How does an antibody grip a surface that mixes charged side chains, histidines, exposed backbone and small greasy patches? Polar groups that give up water need well-placed partners in return, while nonpolar ones need a close fit. That is the problem posed by this largely helical site on an Rrf2 family transcriptional regulator from Acidobacteriota.

Target sequence: MLYSMATGYALRALSALPEDGSYLLAKDLAGRVELPGPYLAKVLQTLAHGGILESMRGPHGGFRLARPAASITVGEVVAILNTMDTTTVCVMGFTDCLSRGRPCPLHVAWCDAKATLDHTMAGVTINDLYHLDLSTLKVVPRVKCQAAEGL

Starting antibody Fv, heavy and light chains: VH: EVQLVESGGGLVQPGGSLRLSCVASGLTFSDHRMSWVRQAPGKGLEWVSAINLAVGIAYYSDSVKGRFTISRDSSMNTLYLQMDSLRVEDTAVYFCARHEYLIRSSRGSYDDFLEYWGQGTLVTVSS VL: QSVVTQPPSVSAAPGQKVTISCSGGSFKERTYNLSWYQQLPGTAPKLLIYDASKRPSGIPDRFSGSKSGTSATLDITGLQTGDEADYYCGTADYSRDGWVFGGGTKLTVL

Predicted complex (target, then binder):
């Protein structure tokens, strides 16, 4: 998986937060998006420390977006939750696979793929996610990438 | 290199309709945000509409919401602006522009700018 | 609703420096920056500065930008008659997930 499971949980949760800036308790948000409560609470705290969310204690507290949804990108969320960047690691696992001025073809292909992904994610906002119709999507164990469609 | 060419402008009466096209060449733009920007004669630039082509989500300025529709045909690298219920104040040169993002910008959501512009197409709405 | 303010006009002699200001809008937050656009008479706008201070390839270094708080400036040194144009700042508009331009500044080279 190119991104952590926490990243997926974060994006589903962020897209379900109230647009009006109301706080929502972690347990209530977990119920809305049908995610494991303990993992989601930890993910929400990480996003709060990263400046994506604000937290507040008490019965009227919980979490809310710290900034307008239009100012928060998927790329920013990924950067906060994915502390190991796989695009700087050799596909073959070597720590210094780059030769001087001449990286291997596998490194180049991997870096190009990651650059494309990062560019796309830098352009998608949480406000864009609010507008996606996710109600018809099914949660399945694994979804395979479709060949040639959209690529 | 990306090239953007607008077409479809012309003279139309108030209440009429036009469809503008913006054709991209040199690259697909399926993962870019695209905008329409207009400039009335002797006036400044006014943002009209945008679509994030990666996800297909569209946005509109208040002045055109409900009357204009931005859409795409990604197999042809073509962006459209359908303009309905045209008014005299819609008279302008209409530009399409492709957004670009700074991948490693300062902390925040994104750094977004209009990197490529077409040359524009004139829409005149008059009786 | 974001409002982005520019002076309507500035002027200076060839060889001199001019400064065009831009204030307000979404770039008041540290998470956003702005871009500058040059529109020569009768032409389409062209990207001049992005990320508040960075120049695209082909833009000479006599064009420079900076940002401080809710204000930004475009500096043009060594003015040439060919710099006579309209200049716009632009930034994302948080309230609409859209875009906003300043009103534009007409530069006259005397």
């Amino acid at each position: 998986m190119l991104y952590s499971m926490a990243t997926g949980y974060a994006l589903r949760a962020l897209s379900a937060l109230p647009e009006d800036g109301s706080y929502l308790l972690a347990k209530d948000l977990a119920g809305r998006v049908e995610l494991p409560g303990p993992y989601l609470a930890k993910v929400l705290q990480t996003l709060a420390h990263g400046g994506i969310l604000e937290s507040m204690r008490g019965p009227h507290g919980g979490f809310r977006l710290a900034r307008p949804a239009a100012s928060i990108t998927v790329g920013e969320v990924v950067a906060i939750l994915n502390t190991m960047d796989t695009t700087t690691v050799c596909v073959m696992g070597f720590t210094d696979c780059l030769s001087r001025g001449r990286p291997c073809p596998l490194h180049v292909a991997w870096c190009d793929a990651k650059a494309t992904l990062d560019h796309t994610m830098a352009g998608v906002t949480i406000n864009d996610l609010y507008h996606l119709d996710l109600s018809t999507l099914k949660v399945v164990p694994r979804v395979k990438c479709q060949a040639a469609e959209g690529l | 290199e990306v090239q953007l060419v607008e077409s479809g402008g012309g003279l139309v009466q108030p209440g009429g309709s036009l469809r503008l096209s913006c054709v991209a060449s040199g690259l697909t733009f399926s993962d870019h945000r695209m905008s329409w920007v207009r400039q009335a004669p002797g006036k400044g630039l006014e943002w009209v509409s945008a679509i994030n082509l990666a996800v297909g989500i569209a946005y509109y300025s208040d002045s055109v919401k409900g009357r204009f529709t931005i859409s795409r045909d990604s197999s042809m690298n073509t962006l459209y602006l359908q303009m309905d219920s045209l008014r005299v104040e819609d008279t302008a040169v209409y530009f399409c522009a492709r957004h670009e993002y700074l991948i490693r910008s300062s902390r925040g959501s994104y750094d977004d700018f209009l990197e490529y512009w077409g040359q524009g197409t004139l829409v005149t709405v008059s009786s | 609703q974001s409002v982005v303010t520019q002076p309507p006009s500035v002027s200076a002699a060839p060889g001199q420096k001019v400064t065009i200001s831009c204030s307000g809008g979404s770039f008041k937050e540290r998470t956003y920056n702005l871009s500058w656009y040059q529109q020569l008479p009768g032409t389409a706008p062209k990207l001049l500065i992005y990320d508040a201070s960075k120049r695209p390839s082909g833009i000479p270094d006599r064009f420079s930008g900076s940002k401080s708080g809710t204000s930004a400036t475009l500096d043009i040194t060594g003015l040439q008659t060919g710099d006579e144009a309209d200049y716009y700042c632009g930034t994302a508009d948080y309230s609409r997930d859209g875009w906003v331009f300043g009103g534009g500044t007409k530069l006259t080279v005397l």

Numbering is sequential along each chain. Every structure and outcome here comes from computation, not measurement. Each step mutates the working design, the best so far, and is compared with it.

## Step 1

Problem: What does heavy Y59W + G108T do?

Solution: It brings a large predicted loss. Heavy Y59, in CDR-H2, hydrogen-bonds to the side chain and backbone of target D128, while heavy G108 only grazes target E76. Tryptophan lacks tyrosine's hydroxyl, a plausible cause, but the variant has no reliable pose to inspect. The starting design stays.

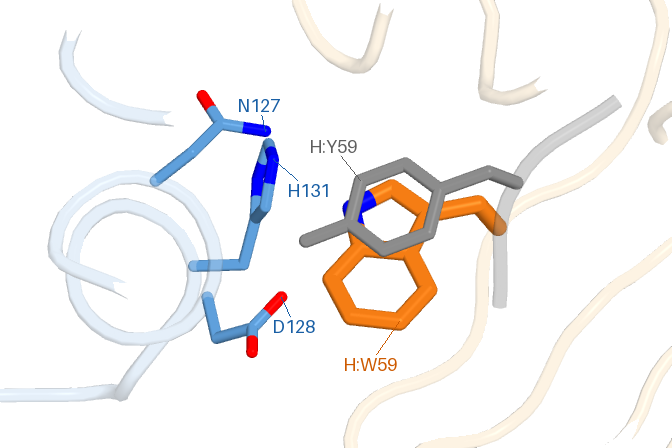
Heavy Y59W beside target N127, D128 and H131, with the old side chain gray, the new one orange and the target blue. Only one of the repeated predictions is pictured each time, with dashes for its possible hydrogen bonds; the discussion ignores those that don't recur across predictions.

## Step 2

Problem: How does heavy Y101F + light D97E fare?

Solution: A loss is predicted. Heavy Y101, in CDR-H3, rests on target H119, A122 and G123, and light D97 on target N127. One mutation removes a hydroxyl and the other lengthens an acid. With the pose uncertain, neither can be singled out.

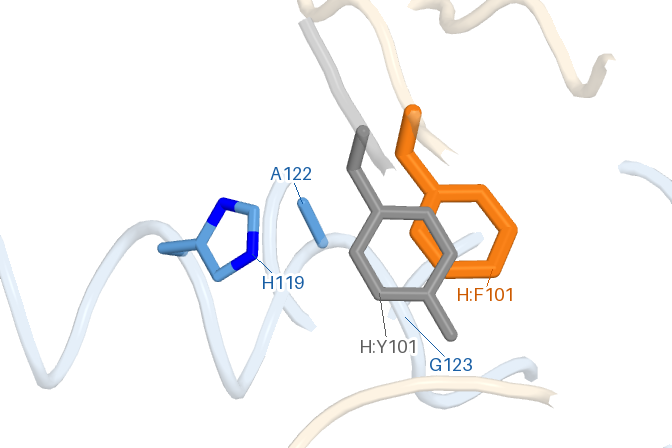
Heavy Y101F with target H119, A122 and G123.

## Step 3

Problem: What follows from heavy I57L + S109F?

Solution: The pair gives a predicted loss. Heavy I57 lies against target H131 and L132, and heavy S109 brushes target E76. Leucine is as greasy as isoleucine but branches farther out, which may spoil the fit. No dependable pose confirms this.

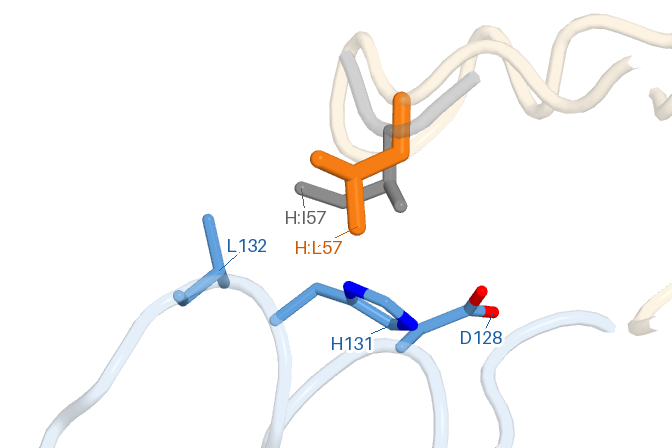
Heavy I57L with target D128, H131 and L132.

## Step 4

Problem: And heavy H32Y + I57L?

Solution: This too is a predicted loss. Heavy H32, in CDR-H1, leans on target H119, where tyrosine would need more room. The new contacts are unresolved, but the repeat casts suspicion on leucine at heavy 57.

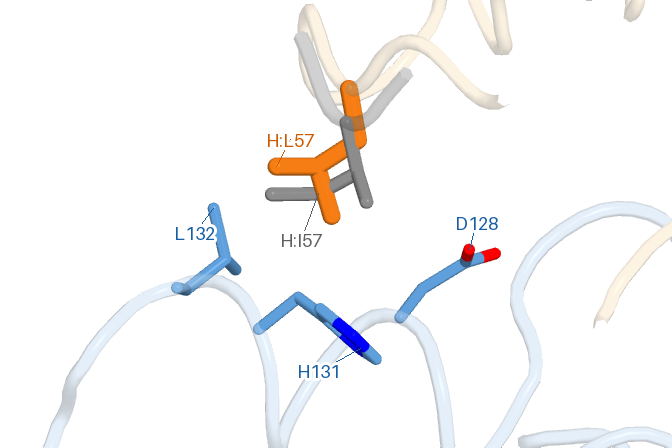
Heavy I57L near target D128, H131 and L132.

## Step 5

Problem: What happens with heavy Y101V + light T31M?

Solution: The predicted loss is large. Valine probably cannot cover target H119, A122 and G123 as a ring does. Light T31, which touches target R67, also changes, and the variant cannot be placed with confidence.

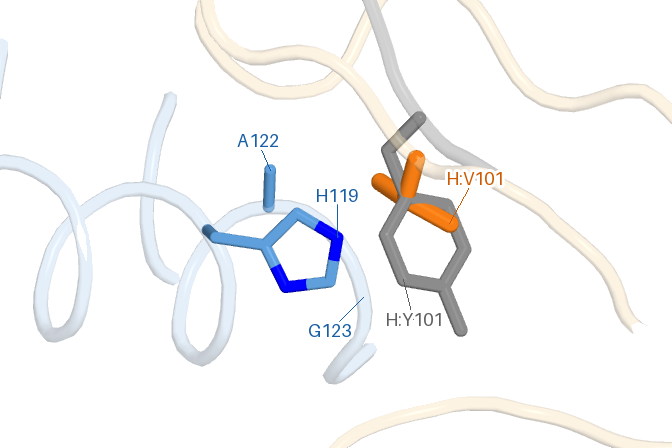
Heavy Y101V overlaid on the earlier pose, with target H119, A122 and G123.

## Step 6

Problem: How does heavy Y101S + light D97N compare?

Solution: Again there is a large predicted loss. Serine offers a hydroxyl without a ring, and asparagine removes the charge beside target N127. No trustworthy pose emerges, though steps 5 and 6 together suggest that heavy 101 needs a broad side chain.

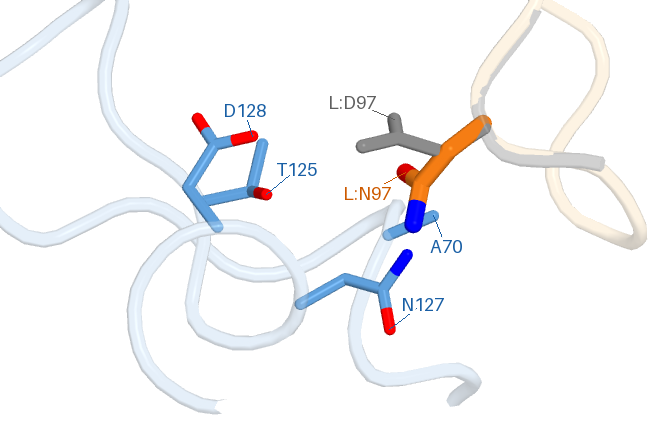
Light D97N overlaid on the earlier pose, with target A70, T125, N127 and D128.

## Step 7

Problem: What comes of heavy Y59H + light E29P?

Solution: A large predicted loss results. Histidine can hydrogen-bond, but may be too short to reach target D128 as tyrosine does. Light E29 only skims target R67 and P68, yet proline could reshape its loop. The pose is too uncertain to decide.

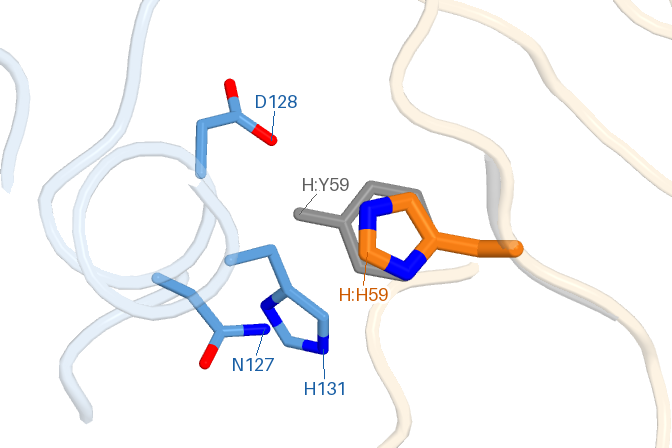
Heavy Y59H overlaid on the earlier pose, with target N127, D128 and H131.

## Step 8

Problem: What is the effect of light E29V + Y32I?

Solution: Predicted binding is essentially unchanged. In CDR-L1, light V29 gives up a faint contact, and light I32 meets target S71 as tyrosine does. Elsewhere, heavy D31 settles against target T120. Both light positions seem tolerant, but the mutations are not kept.

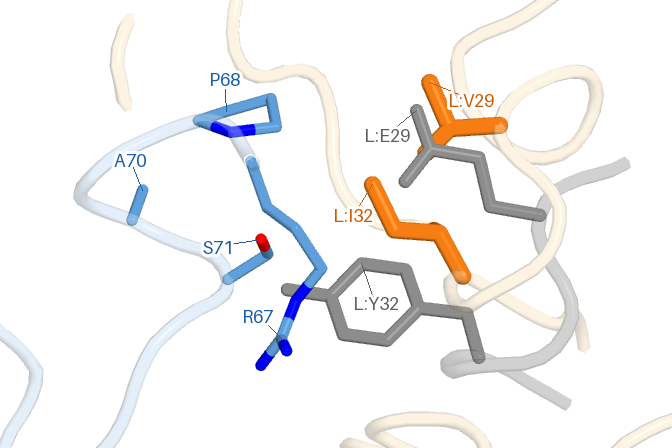
Light Y32I + E29V with target R67, P68, A70 and S71.

## Step 9

Problem: Where does heavy Y59W + Y110W lead?

Solution: It leads to a large predicted loss, with no settled pose. Heavy Y110 sits on target T73 and T125, where tryptophan might crowd. Since step 1 shares Y59W, disrupted bonding to target D128 may be explanation enough.

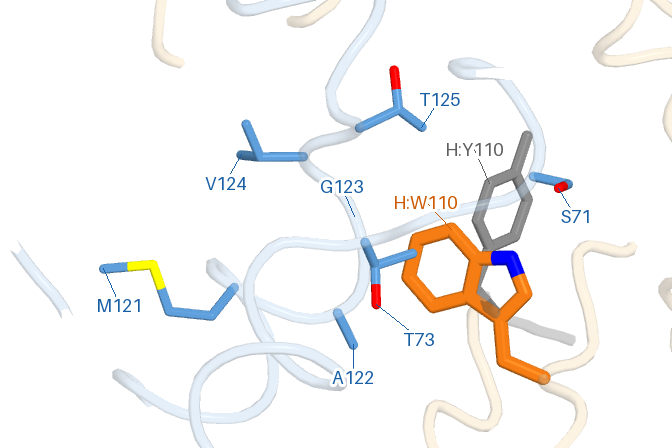
Heavy Y110W overlaid on the earlier pose, with target S71, T73 and M121 through T125.

## Step 10

Problem: What does heavy I57V + light T31Y bring?

Solution: A gain is predicted, and this becomes the working design. Heavy V57 keeps the contacts with target H131 and L132, perhaps because valine, unlike leucine, shares isoleucine's branching near the backbone. Light Y31 extends threonine's contact with target R67 to P68; aromatic rings suit both arginine and proline. Either mutation could be responsible.

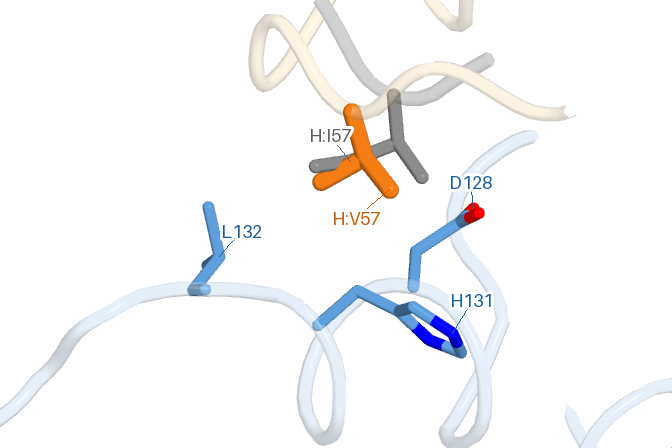
Heavy I57V with target D128, H131 and L132.

## Step 11

Problem: How does heavy Y101H + I103T perform?

Solution: It yields a large predicted gain, and both mutations carry forward. Heavy H101 still covers target H119, A122 and G123, and adds hydrogen bonds to the backbone of H119 and G123. A compact ring with polar nitrogens appears well suited to this exposed backbone.

Heavy 103 shifts from target H119 and A122 to D118 and H119, a polar setting that may favor threonine. Heavy Y110 also gains a backbone-to-backbone hydrogen bond with target S71. The credit belongs to the pair.

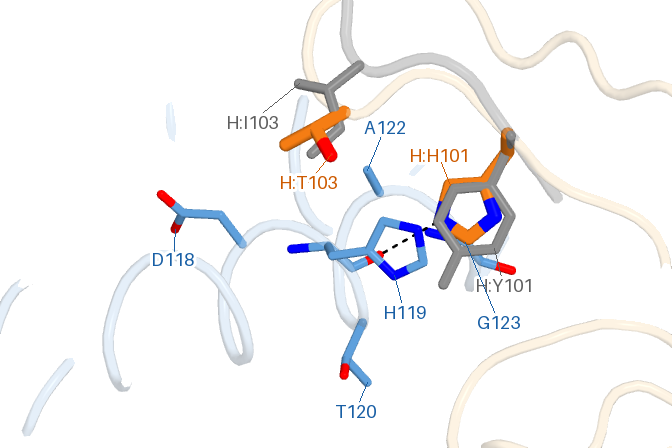
Heavy Y101H + I103T with target D118, H119, T120, A122 and G123.

## Step 12

Problem: What about heavy Y59S + light Y94K?

Solution: The outcome is a large predicted loss. Heavy Y59 bonds to target D128 and rests on H131, a reach serine probably cannot match. Light Y94, in CDR-L3, covers target P68 and A70, nonpolar partners with little to offer lysine's charge. Without a credible pose, both remain suspects.

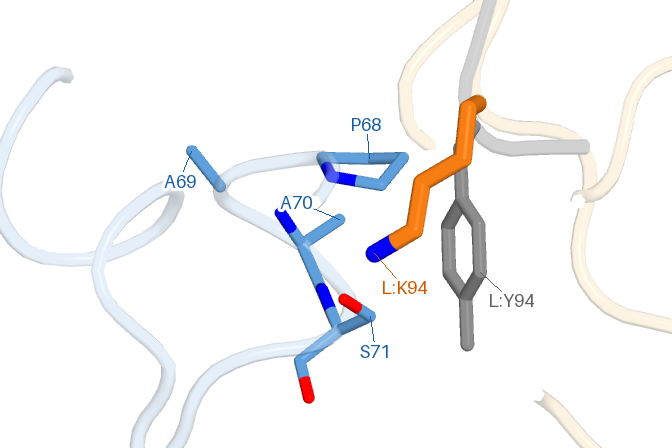
Light Y94K overlaid on the earlier pose, with target P68, A69, A70 and S71.

## Step 13

Problem: What happens under heavy H101Y + light Y31T?

Solution: Restoring these starting residues gives a predicted loss. Heavy Y101 touches target H119 and G123 but loses A122 and histidine's backbone bonds. Heavy T103 leaves target D118 and the heavy Y110 bond to target S71 disappears, though heavy E100 gains contact with target H119. Light 31 touches target R67 either way, so heavy 101 is the likelier cause.

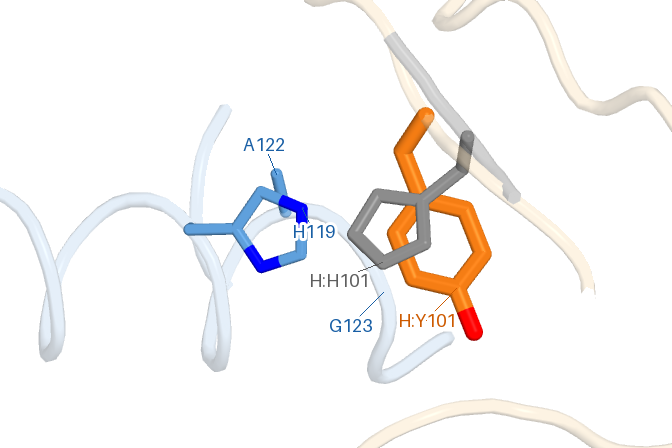
Heavy H101Y with target H119, A122 and G123.

## Step 14

Problem: How does heavy R33H + V57K turn out?

Solution: The predicted loss is large. Heavy R33 forms a salt bridge with target D128 and bonds to the backbone of target G123; histidine is shorter and mostly neutral. Lysine puts a charge where valine meets target H131 and L132. Either could hurt, and the pose is unresolved.

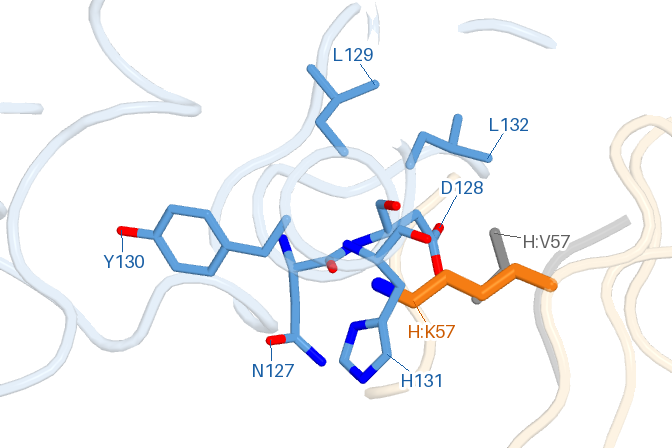
Heavy V57K overlaid on the earlier pose, with target N127 through L132.

## Step 15

Problem: What results from heavy S109Y + E115D?

Solution: A predicted gain follows, and both mutations are kept. Heavy S109 only grazes target R67, S71 and E76, whereas tyrosine lies against R67, plausibly pairing its ring with the flat, charged end of arginine. Heavy 115 has no lasting target contact before or after, so contacts cannot explain any part it plays. The heavy Y110 bond to target S71 disappears, suggesting it is dispensable.

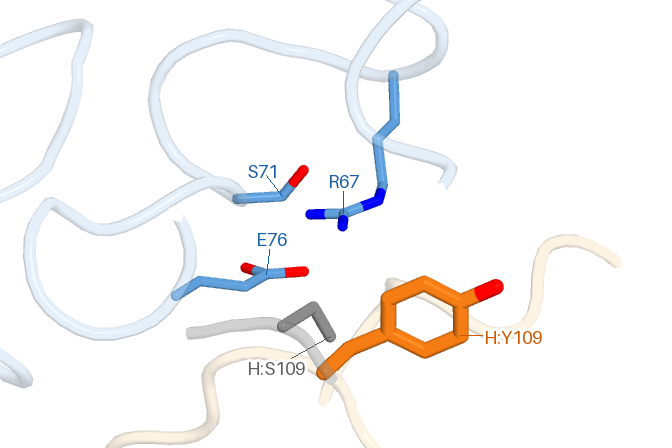
Heavy S109Y with target R67, S71 and E76.

## What this target wants

The best design carries heavy I57V + Y101H + I103T + S109Y + E115D and light T31Y. It has a confidently modelled interface and a large predicted gain over the start.

Final sequences: VH: EVQLVESGGGLVQPGGSLRLSCVASGLTFSDHRMSWVRQAPGKGLEWVSAINLAVGVAYYSDSVKGRFTISRDSSMNTLYLQMDSLRVEDTAVYFCARHEHLTRSSRGYYDDFLDYWGQGTLVTVSS VL: QSVVTQPPSVSAAPGQKVTISCSGGSFKERYYNLSWYQQLPGTAPKLLIYDASKRPSGIPDRFSGSKSGTSATLDITGLQTGDEADYYCGTADYSRDGWVFGGGTKLTVL

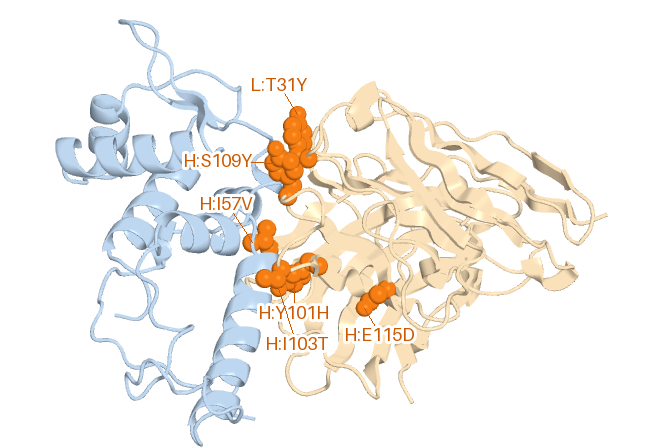
The final complex, with the target pale blue, the binder pale orange and side chains that differ from the start as orange spheres.

The predictions favor surrounding target D128 with a positive charge and hydrogen-bond donors: heavy R33, N52 and Y59. Beside them, small branched nonpolar residues, heavy V55 and V57, cover target V124, H131 and L132. Around target H119 to G123, they favor a compact polar ring, heavy H101, with heavy D31, H32 and E100 also engaging H119.

Toward the other end, tyrosines suit the modelled surface: heavy Y109 and light Y31 on target R67, light Y94 on target P68 and A70, and heavy Y110 on target T73 and T125. Light D97 hydrogen-bonds to target N127.

The predictions argue against replacing heavy R33 or Y59, removing the ring at heavy 101, placing leucine or lysine at heavy 57, or putting lysine at light 94. Because every mutation comes with a partner, these preferences remain inferences.